Mutating an antibody Fv against a HigA2-like protein

The target was a HigA2-like helix-turn-helix domain-containing protein from Cyanobacteriota: MTQEPVFEESSGNVFADLGLEDASELFMRGKIGIQVLRLLSQRNLKQREISELLGIPQPEVSHLMKGEFQRFSEGKLLIFLKRLDTEINLHLRPRHASGQSAETVISL

The starting Fv had a heavy chain (HC) and a light chain (LC), each numbered sequentially: VH: QVQLVQSGAEVKKPGASVKVSCKAFGYTFTSYVMHWVRQAPGQGLEWVGWIDPGSGSTNYAQKFQGRVTMTRDTSISTAYMELSRLRSDDTAVYYCARGGQGILAMDIWGQGTMVTVSS VL: DIQMTQSPSSVSASVGDRVTIACRASESISFFLNWYQQRPGKAPQLLIYAADKLFSGVPSRFSGSGSGTDFTLTINSLQPEDFATYYCQQANDELLTFGGGTKLEIK

Folding the sequences together gives this model.
């Protein structure tokens, strides 16, 4: 698996650092959460093993595996991706003066 | 029991507006976005937009931008979709649907509200 | 907008048959694709999310596969209650879009 660094300005709330609106932030959190769930499913881990890998209690693992991503901050979901050894690529374009939105892409 | 209950059928003339309601039961209303999807008679599904009931933030399909307004009243766990400047091709069943699986999928659907626009 | 094309537009099959429905995206949507079932006169119901994840309570005879632009819904051992229209829907872009639907009819 190839690891390529992409733009990273700060730690903490990466969505706030990117200036995303609430709706876009919520959508991106959903995409990150689904990616975490997919990668975990590929590893065939028991909940205790997931708890150790992600550094969260088993009750929280249960919520995560049910797709309840609203219980986790954006930064926490990104940390989960890093613990799953995932390449993160961000593709940014300027917010348009004439009709195009900024785009953010997360890929493996 | 998790369910979404929508307001009754509406008949409107071209140029009018319609406001459809969607009341949520059995879950924390502000924890999930609410999608709106319409289906013209004999046709497929068409996404209209969503609202985040917690913040009130909205996201609309480009086709409806400027004509649709989504709102909510958190005190009664109810979402609303208002469509203005109606035309005959707005005749459809309008569904509300809860955004599950990280808002990306529509896991609970209302029963639908038929809106008929005729001159 | 990302356009979703379903094929076939309709299919006739018998109980017990294996049925495969295709969905193609106009650009890569990774695995952010969902499948819905809509029985006549009823609201749609979620079947599969994230391309291949079976939603809670959905029978195991349903499965999904694919990534990128080409996706497939498969029903193994078709049952009478599976008469419905099936829709794919992408969630890669925040402007969500549905496919045109595939109507499954019994012979």

All structures and outcomes described here were predicted by computer, not measured in an experiment.

The first variant combined HC G102F and HC I103G, and its predicted binding paralleled that of the starting design. In CDR-H3, G102 had only grazed the target, while I103 rested against target L26 and F27. The new phenylalanine reached target L26, R29, G30, F69 and Q70, and HC Q101 settled against target F69, but the glycine at 103 made no lasting contact. Gain and loss may have cancelled. The starting design remained the current lead.

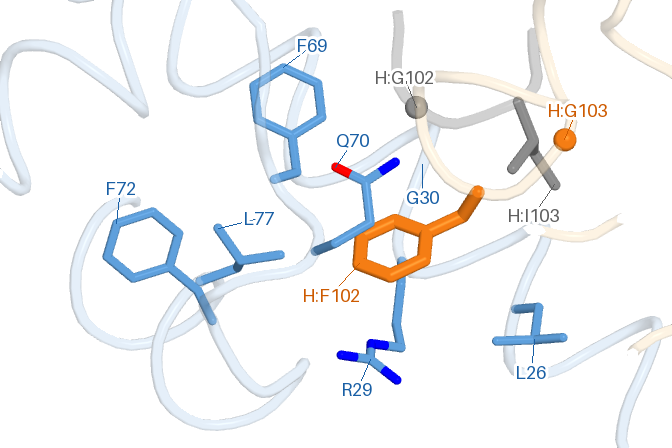
HC G102F and HC I103G near target L26, R29, G30, F69 and Q70, with old side chains gray, new ones orange and target residues blue. These views use one predicted model apiece and draw its polar contacts as dashes; the text counts only contacts that most of the models share.

The binder bearing HC V33L and HC I103K was predicted to hold the target less well than the current lead. HC V33 had brushed target L26, and HC I103 had lain against L26 and F27. The variant could not be placed reliably on the target, so its contacts offered no explanation. A charged lysine might suit that nonpolar patch poorly, but the two effects were not separated, and neither mutation was kept.

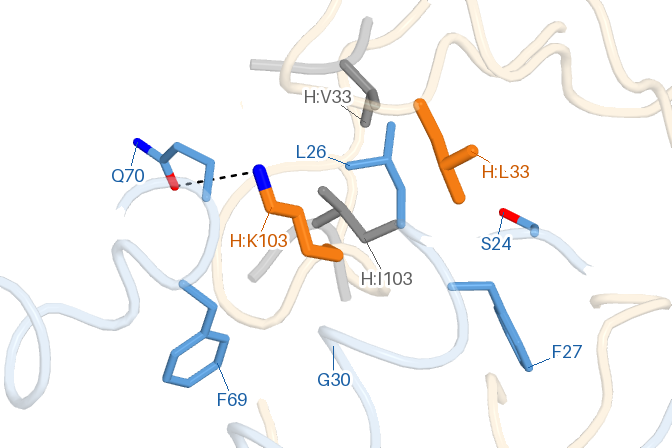
HC I103K and HC V33L, shown with target S24, L26, F27, G30, F69 and Q70.

Once HC D52Y and HC Q101M were in the sequence, predicted affinity was higher. In CDR-H2, tyrosine met target L26 just as aspartate had. In CDR-H3, methionine, like glutamine, only skimmed target K66, G67 and F69, trading a faint contact with I34 for one with G30. With contacts so similar, the gain may have come from putting less polar side chains beside leucine and phenylalanine, although neither mutation could be credited alone. This variant became the current lead.

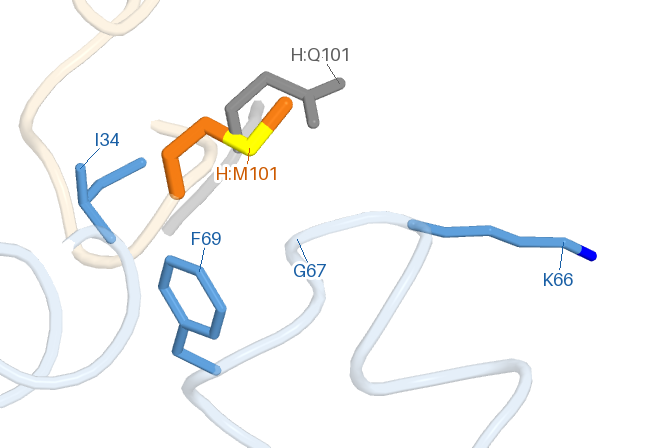
HC Q101M beside target I34, K66, G67 and F69.

With HC S55R, binding was expected to stay level with the current lead. The CDR-H2 serine had lightly touched target D22, and arginine found no consistent partner. Although the target is acidic here, the added positive charge produced no lasting salt bridge, and serine was retained.

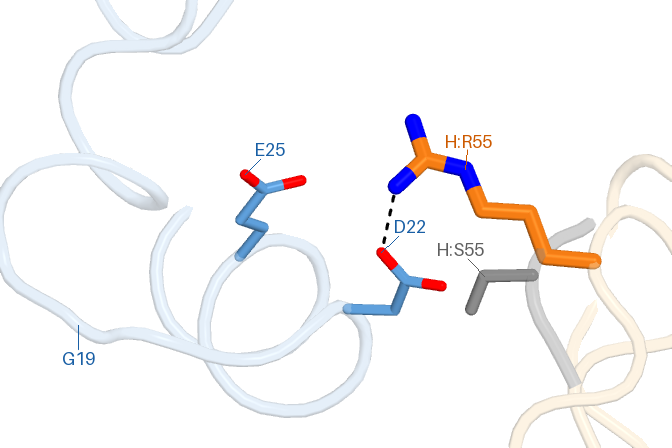
HC S55R, shown with target G19, D22 and E25.

With HC T58A in place, the modelled binder appeared to match the current lead. Neither threonine nor alanine at this CDR-H2 position engaged the target, which probably explains why trimming the side chain mattered so little. The mutation was not carried forward.

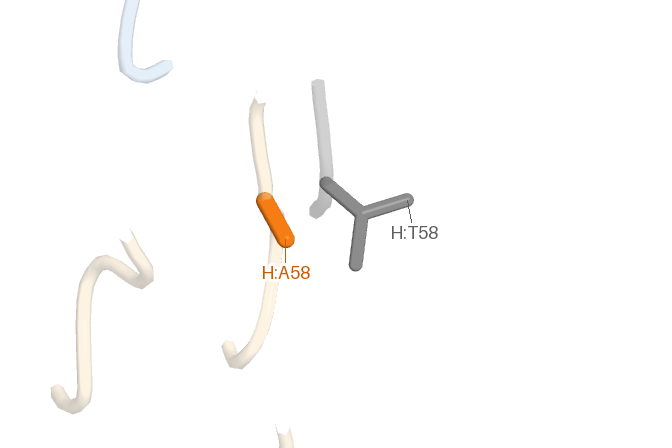
HC T58A, with no target residue close enough to be drawn.

HC I103L with HC L104K gave what was predicted to be a far poorer binder than the current lead. In CDR-H3, L104 had nestled among F27, G30, K31 and I34, along one face of a target helix, and lysine retained only F27. Leucine at HC 103 lay against target G30, I34 and F69 instead of L26 and F27. LC E94 also lost its packing against target S24 and F27, and LC D93 came near the like-charged target E103. Placing a charge in a largely nonpolar site plausibly disturbed the wider interface, though I103L may have contributed. Both were discarded.

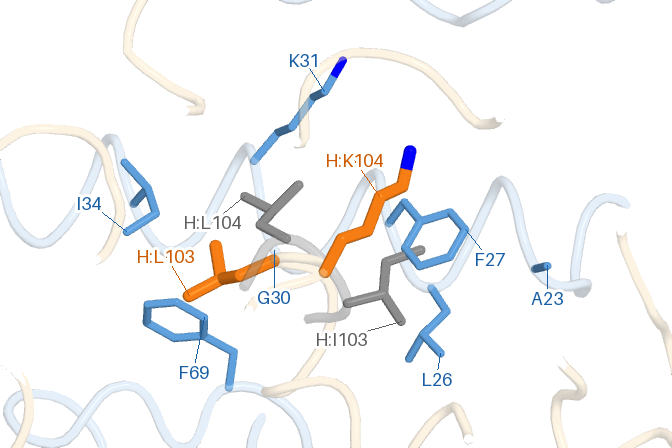
HC I103L and HC L104K near target L26, F27, G30, K31, I34 and F69.

The predicted binding of the variant with HC I103W and LC A91F fell below that of the current lead. Tryptophan kept target L26, gave up F27 and spread over R29, G30, F69 and Q70. In CDR-L3, alanine had been in glancing contact with target F27, whereas phenylalanine leaned on I34. Broader contact was therefore no guarantee of improvement, perhaps because the larger rings crowded the neighbouring loops. The lead was unchanged.

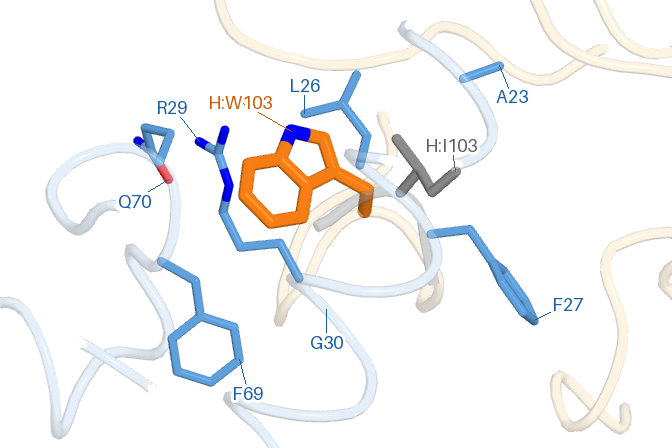
HC I103W, shown with target L26, F27, R29, G30, F69 and Q70.

The binder bearing HC S57W and HC L104W was computed to stick to the target far worse than the current lead. In CDR-H2, position 57 exchanged a faint contact with target A23 for a ring against D22. Tryptophan at HC 104 kept target F27 but lost G30, K31 and I34, just as lysine had. This repeated loss suggested that the site needed leucine's shape as well as its nonpolar character, although L104 was never mutated alone. Neither mutation was kept.

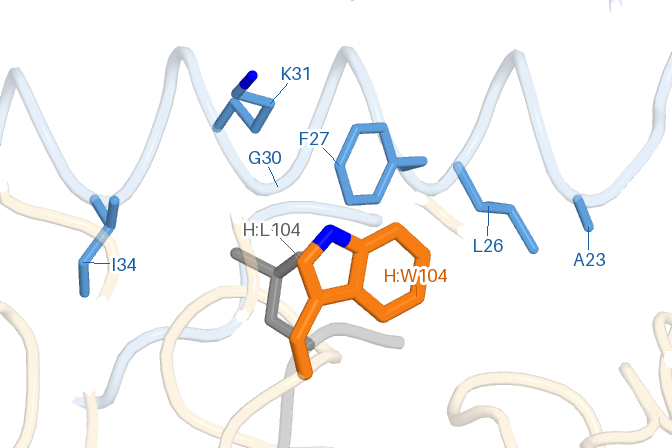
HC L104W, shown with target A23, L26, F27, G30, K31 and I34.

Once LC K53L was introduced, predicted affinity rose. The CDR-L2 lysine had only grazed target S41, while leucine lay against target L37 and R38. HC Y52 also gained contact with target A23, and HC M101 with target I34 and F69. Leucine probably suited L37 and the hydrocarbon stem of R38, and removing a positive charge near that arginine may also have helped. The mutation joined HC D52Y and Q101M in the current lead.

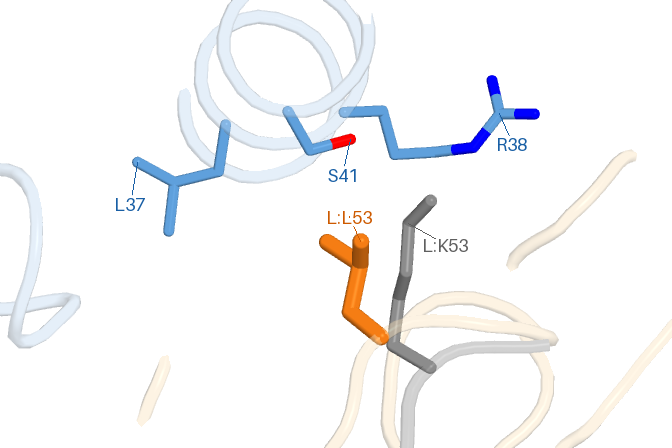
LC K53L beside target L37, R38 and S41.

With LC A50W and LC A91F, binding was expected to drop sharply relative to the current lead. In CDR-L2, the small A50 had fitted against target I34 and R38. Tryptophan kept I34 and made a backbone hydrogen bond with R38, while LC F91 also pressed on I34, replacing alanine's light contacts with target F27 and K31. HC S55 and S57 gained hydrogen bonds to the target backbone, but HC Y32 lost its hydrogen bond and packing with target Q70, and HC Y52 lost target D22. Two rings converging on I34 may have shifted the whole binder. Both mutations were dropped.

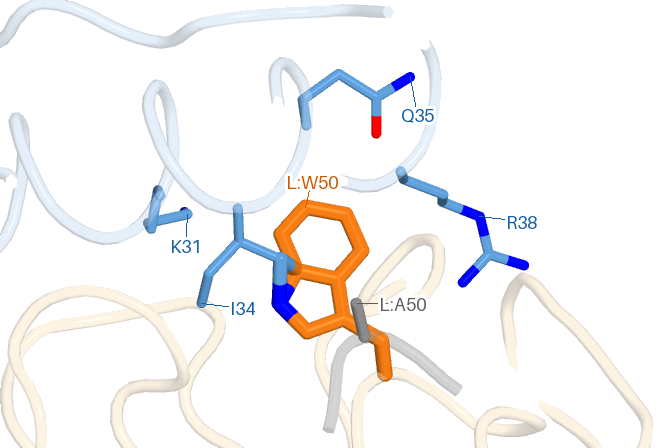
LC A50W near target K31, I34, Q35 and R38.

With HC I103G and HC A105T in place, the modelled binder appeared to outbind the current lead. Isoleucine had contacted target A23, L26 and F27, whereas glycine merely brushed F27, and neither residue at HC 105 engaged the target. Elsewhere, HC W50 gained packing with target F27, HC M101 with target L37 and LC E94 with target S24, while LC Y49 lost target L37. A less bulky CDR-H3 may have let its neighbours settle closer. However, I103G had brought no gain alongside G102F, and A105T was never tried alone, so the credit belonged to the pair. Both entered the current lead.

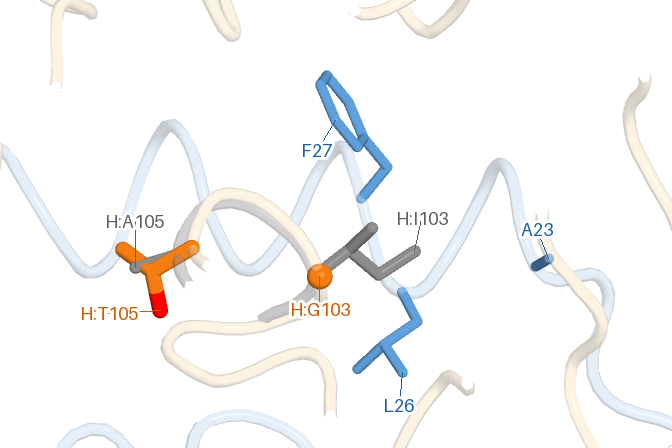
HC I103G and HC A105T, shown with target A23, L26 and F27.

The HC S55K variant's predicted binding paralleled that of the current lead. Serine had hovered at the edge of target G19 and E21, and lysine lay against L20. As with arginine earlier, a positive charge near this acidic loop brought no evident benefit, and serine stayed.

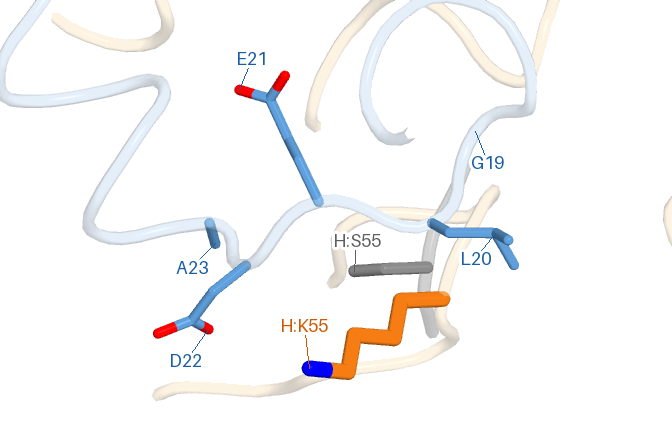
HC S55K near target G19, L20, E21, D22 and A23.

The binder bearing HC Y32N was predicted to hold the target about as well as the current lead. In this lead, the CDR-H1 tyrosine only skimmed target E68 and Q70, and asparagine kept a light touch on Q70. The ring apparently contributed little in this setting. The mutation was not adopted.

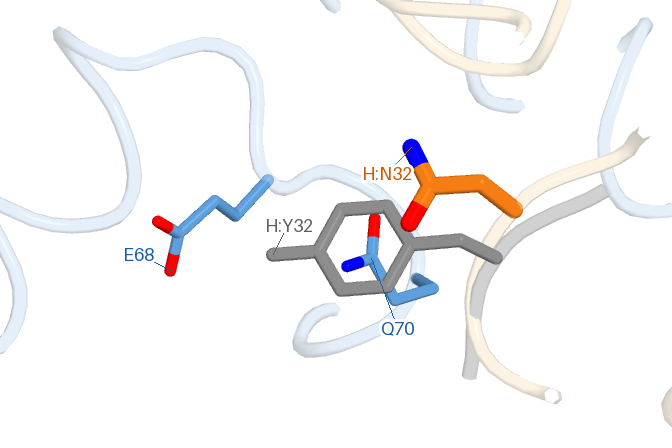
HC Y32N beside target E68 and Q70.

Once HC M101F and LC D93S were in the sequence, predicted affinity was essentially unchanged. Phenylalanine preserved methionine's contacts with target I34, L37, G67 and F69 and added K66, while LC position 93 remained at the fringe of target F27. HC S55 gained a hydrogen bond to target D22, and LC Y49 and A50 met target I34, without net benefit. The site around HC 101 seemed to accept either nonpolar side chain, and the lead was retained.

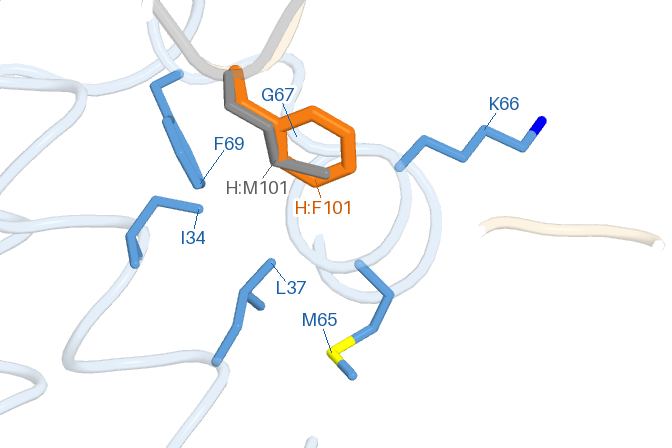
HC M101F, shown with target I34, L37, K66, G67 and F69.

With LC A91G and LC L96F, binding was expected to remain level with the current lead. Glycine gave up alanine's faint contacts with target F27 and K31, and phenylalanine took over leucine's place against F27. HC V33 gained target F27 and LC F31 gained target L108, while LC E94 lost its packing with target S24. These exchanges appeared to balance, and neither CDR-L3 mutation was kept.

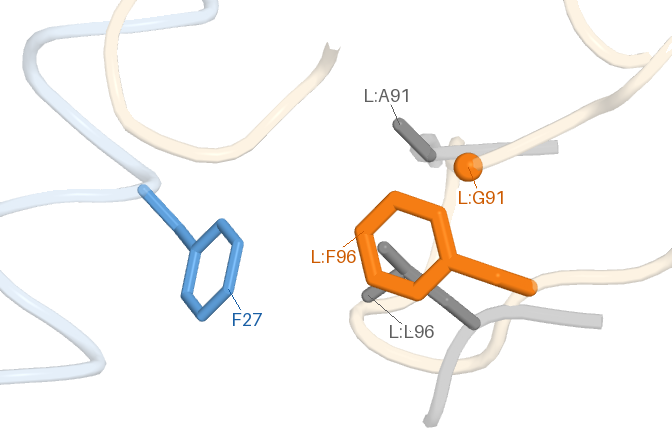
LC L96F and LC A91G near target F27.

The best design overall thus carried HC D52Y, Q101M, I103G and A105T together with LC K53L. It was predicted to bind far better than the start, with a confidently modelled interface, and had this sequence: VH: QVQLVQSGAEVKKPGASVKVSCKAFGYTFTSYVMHWVRQAPGQGLEWVGWIYPGSGSTNYAQKFQGRVTMTRDTSISTAYMELSRLRSDDTAVYYCARGGMGGLTMDIWGQGTMVTVSS VL: DIQMTQSPSSVSASVGDRVTIACRASESISFFLNWYQQRPGKAPQLLIYAADLLFSGVPSRFSGSGSGTDFTLTINSLQPEDFATYYCQQANDELLTFGGGTKLEIK

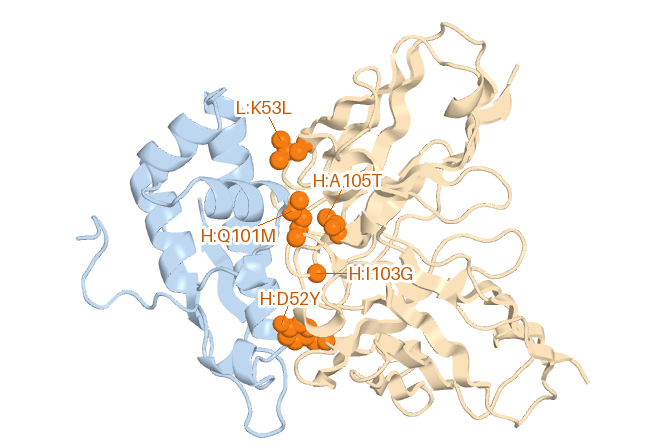
The final complex, with the target pale blue, the binder pale orange and the side chains that differ from the start as orange spheres.

The predictions favored nonpolar coverage of the target's helical surface from A23 to R38 and of nearby F69. At the centre, they favored keeping leucine at HC 104 against target F27, G30, K31 and I34. Around it lay aromatic HC W50 and Y52 over the target's A23, L26 and F27 patch, methionine or phenylalanine at HC 101 against target I34, L37 and F69, and leucine or phenylalanine at LC 96 against target F27. LC F31 and F32 covered the target helix from K31 to R38, with a small LC A50 and a leucine at LC 53 beside R38. That leucine was the only mutation predicted to help on its own. Hydrogen bonds linked HC S57 to the backbone of target A23, the backbone of LC N92 to target K31, and LC E94 to target S24.

The predictions also favored glycine at HC 103 paired with threonine at HC 105, and were indifferent to the mutations tried at HC 32, 55 and 58. They disfavored variants with lysine or tryptophan at HC 103 or 104, or with large rings at LC 50 or 91, although each of those warnings came from paired mutations.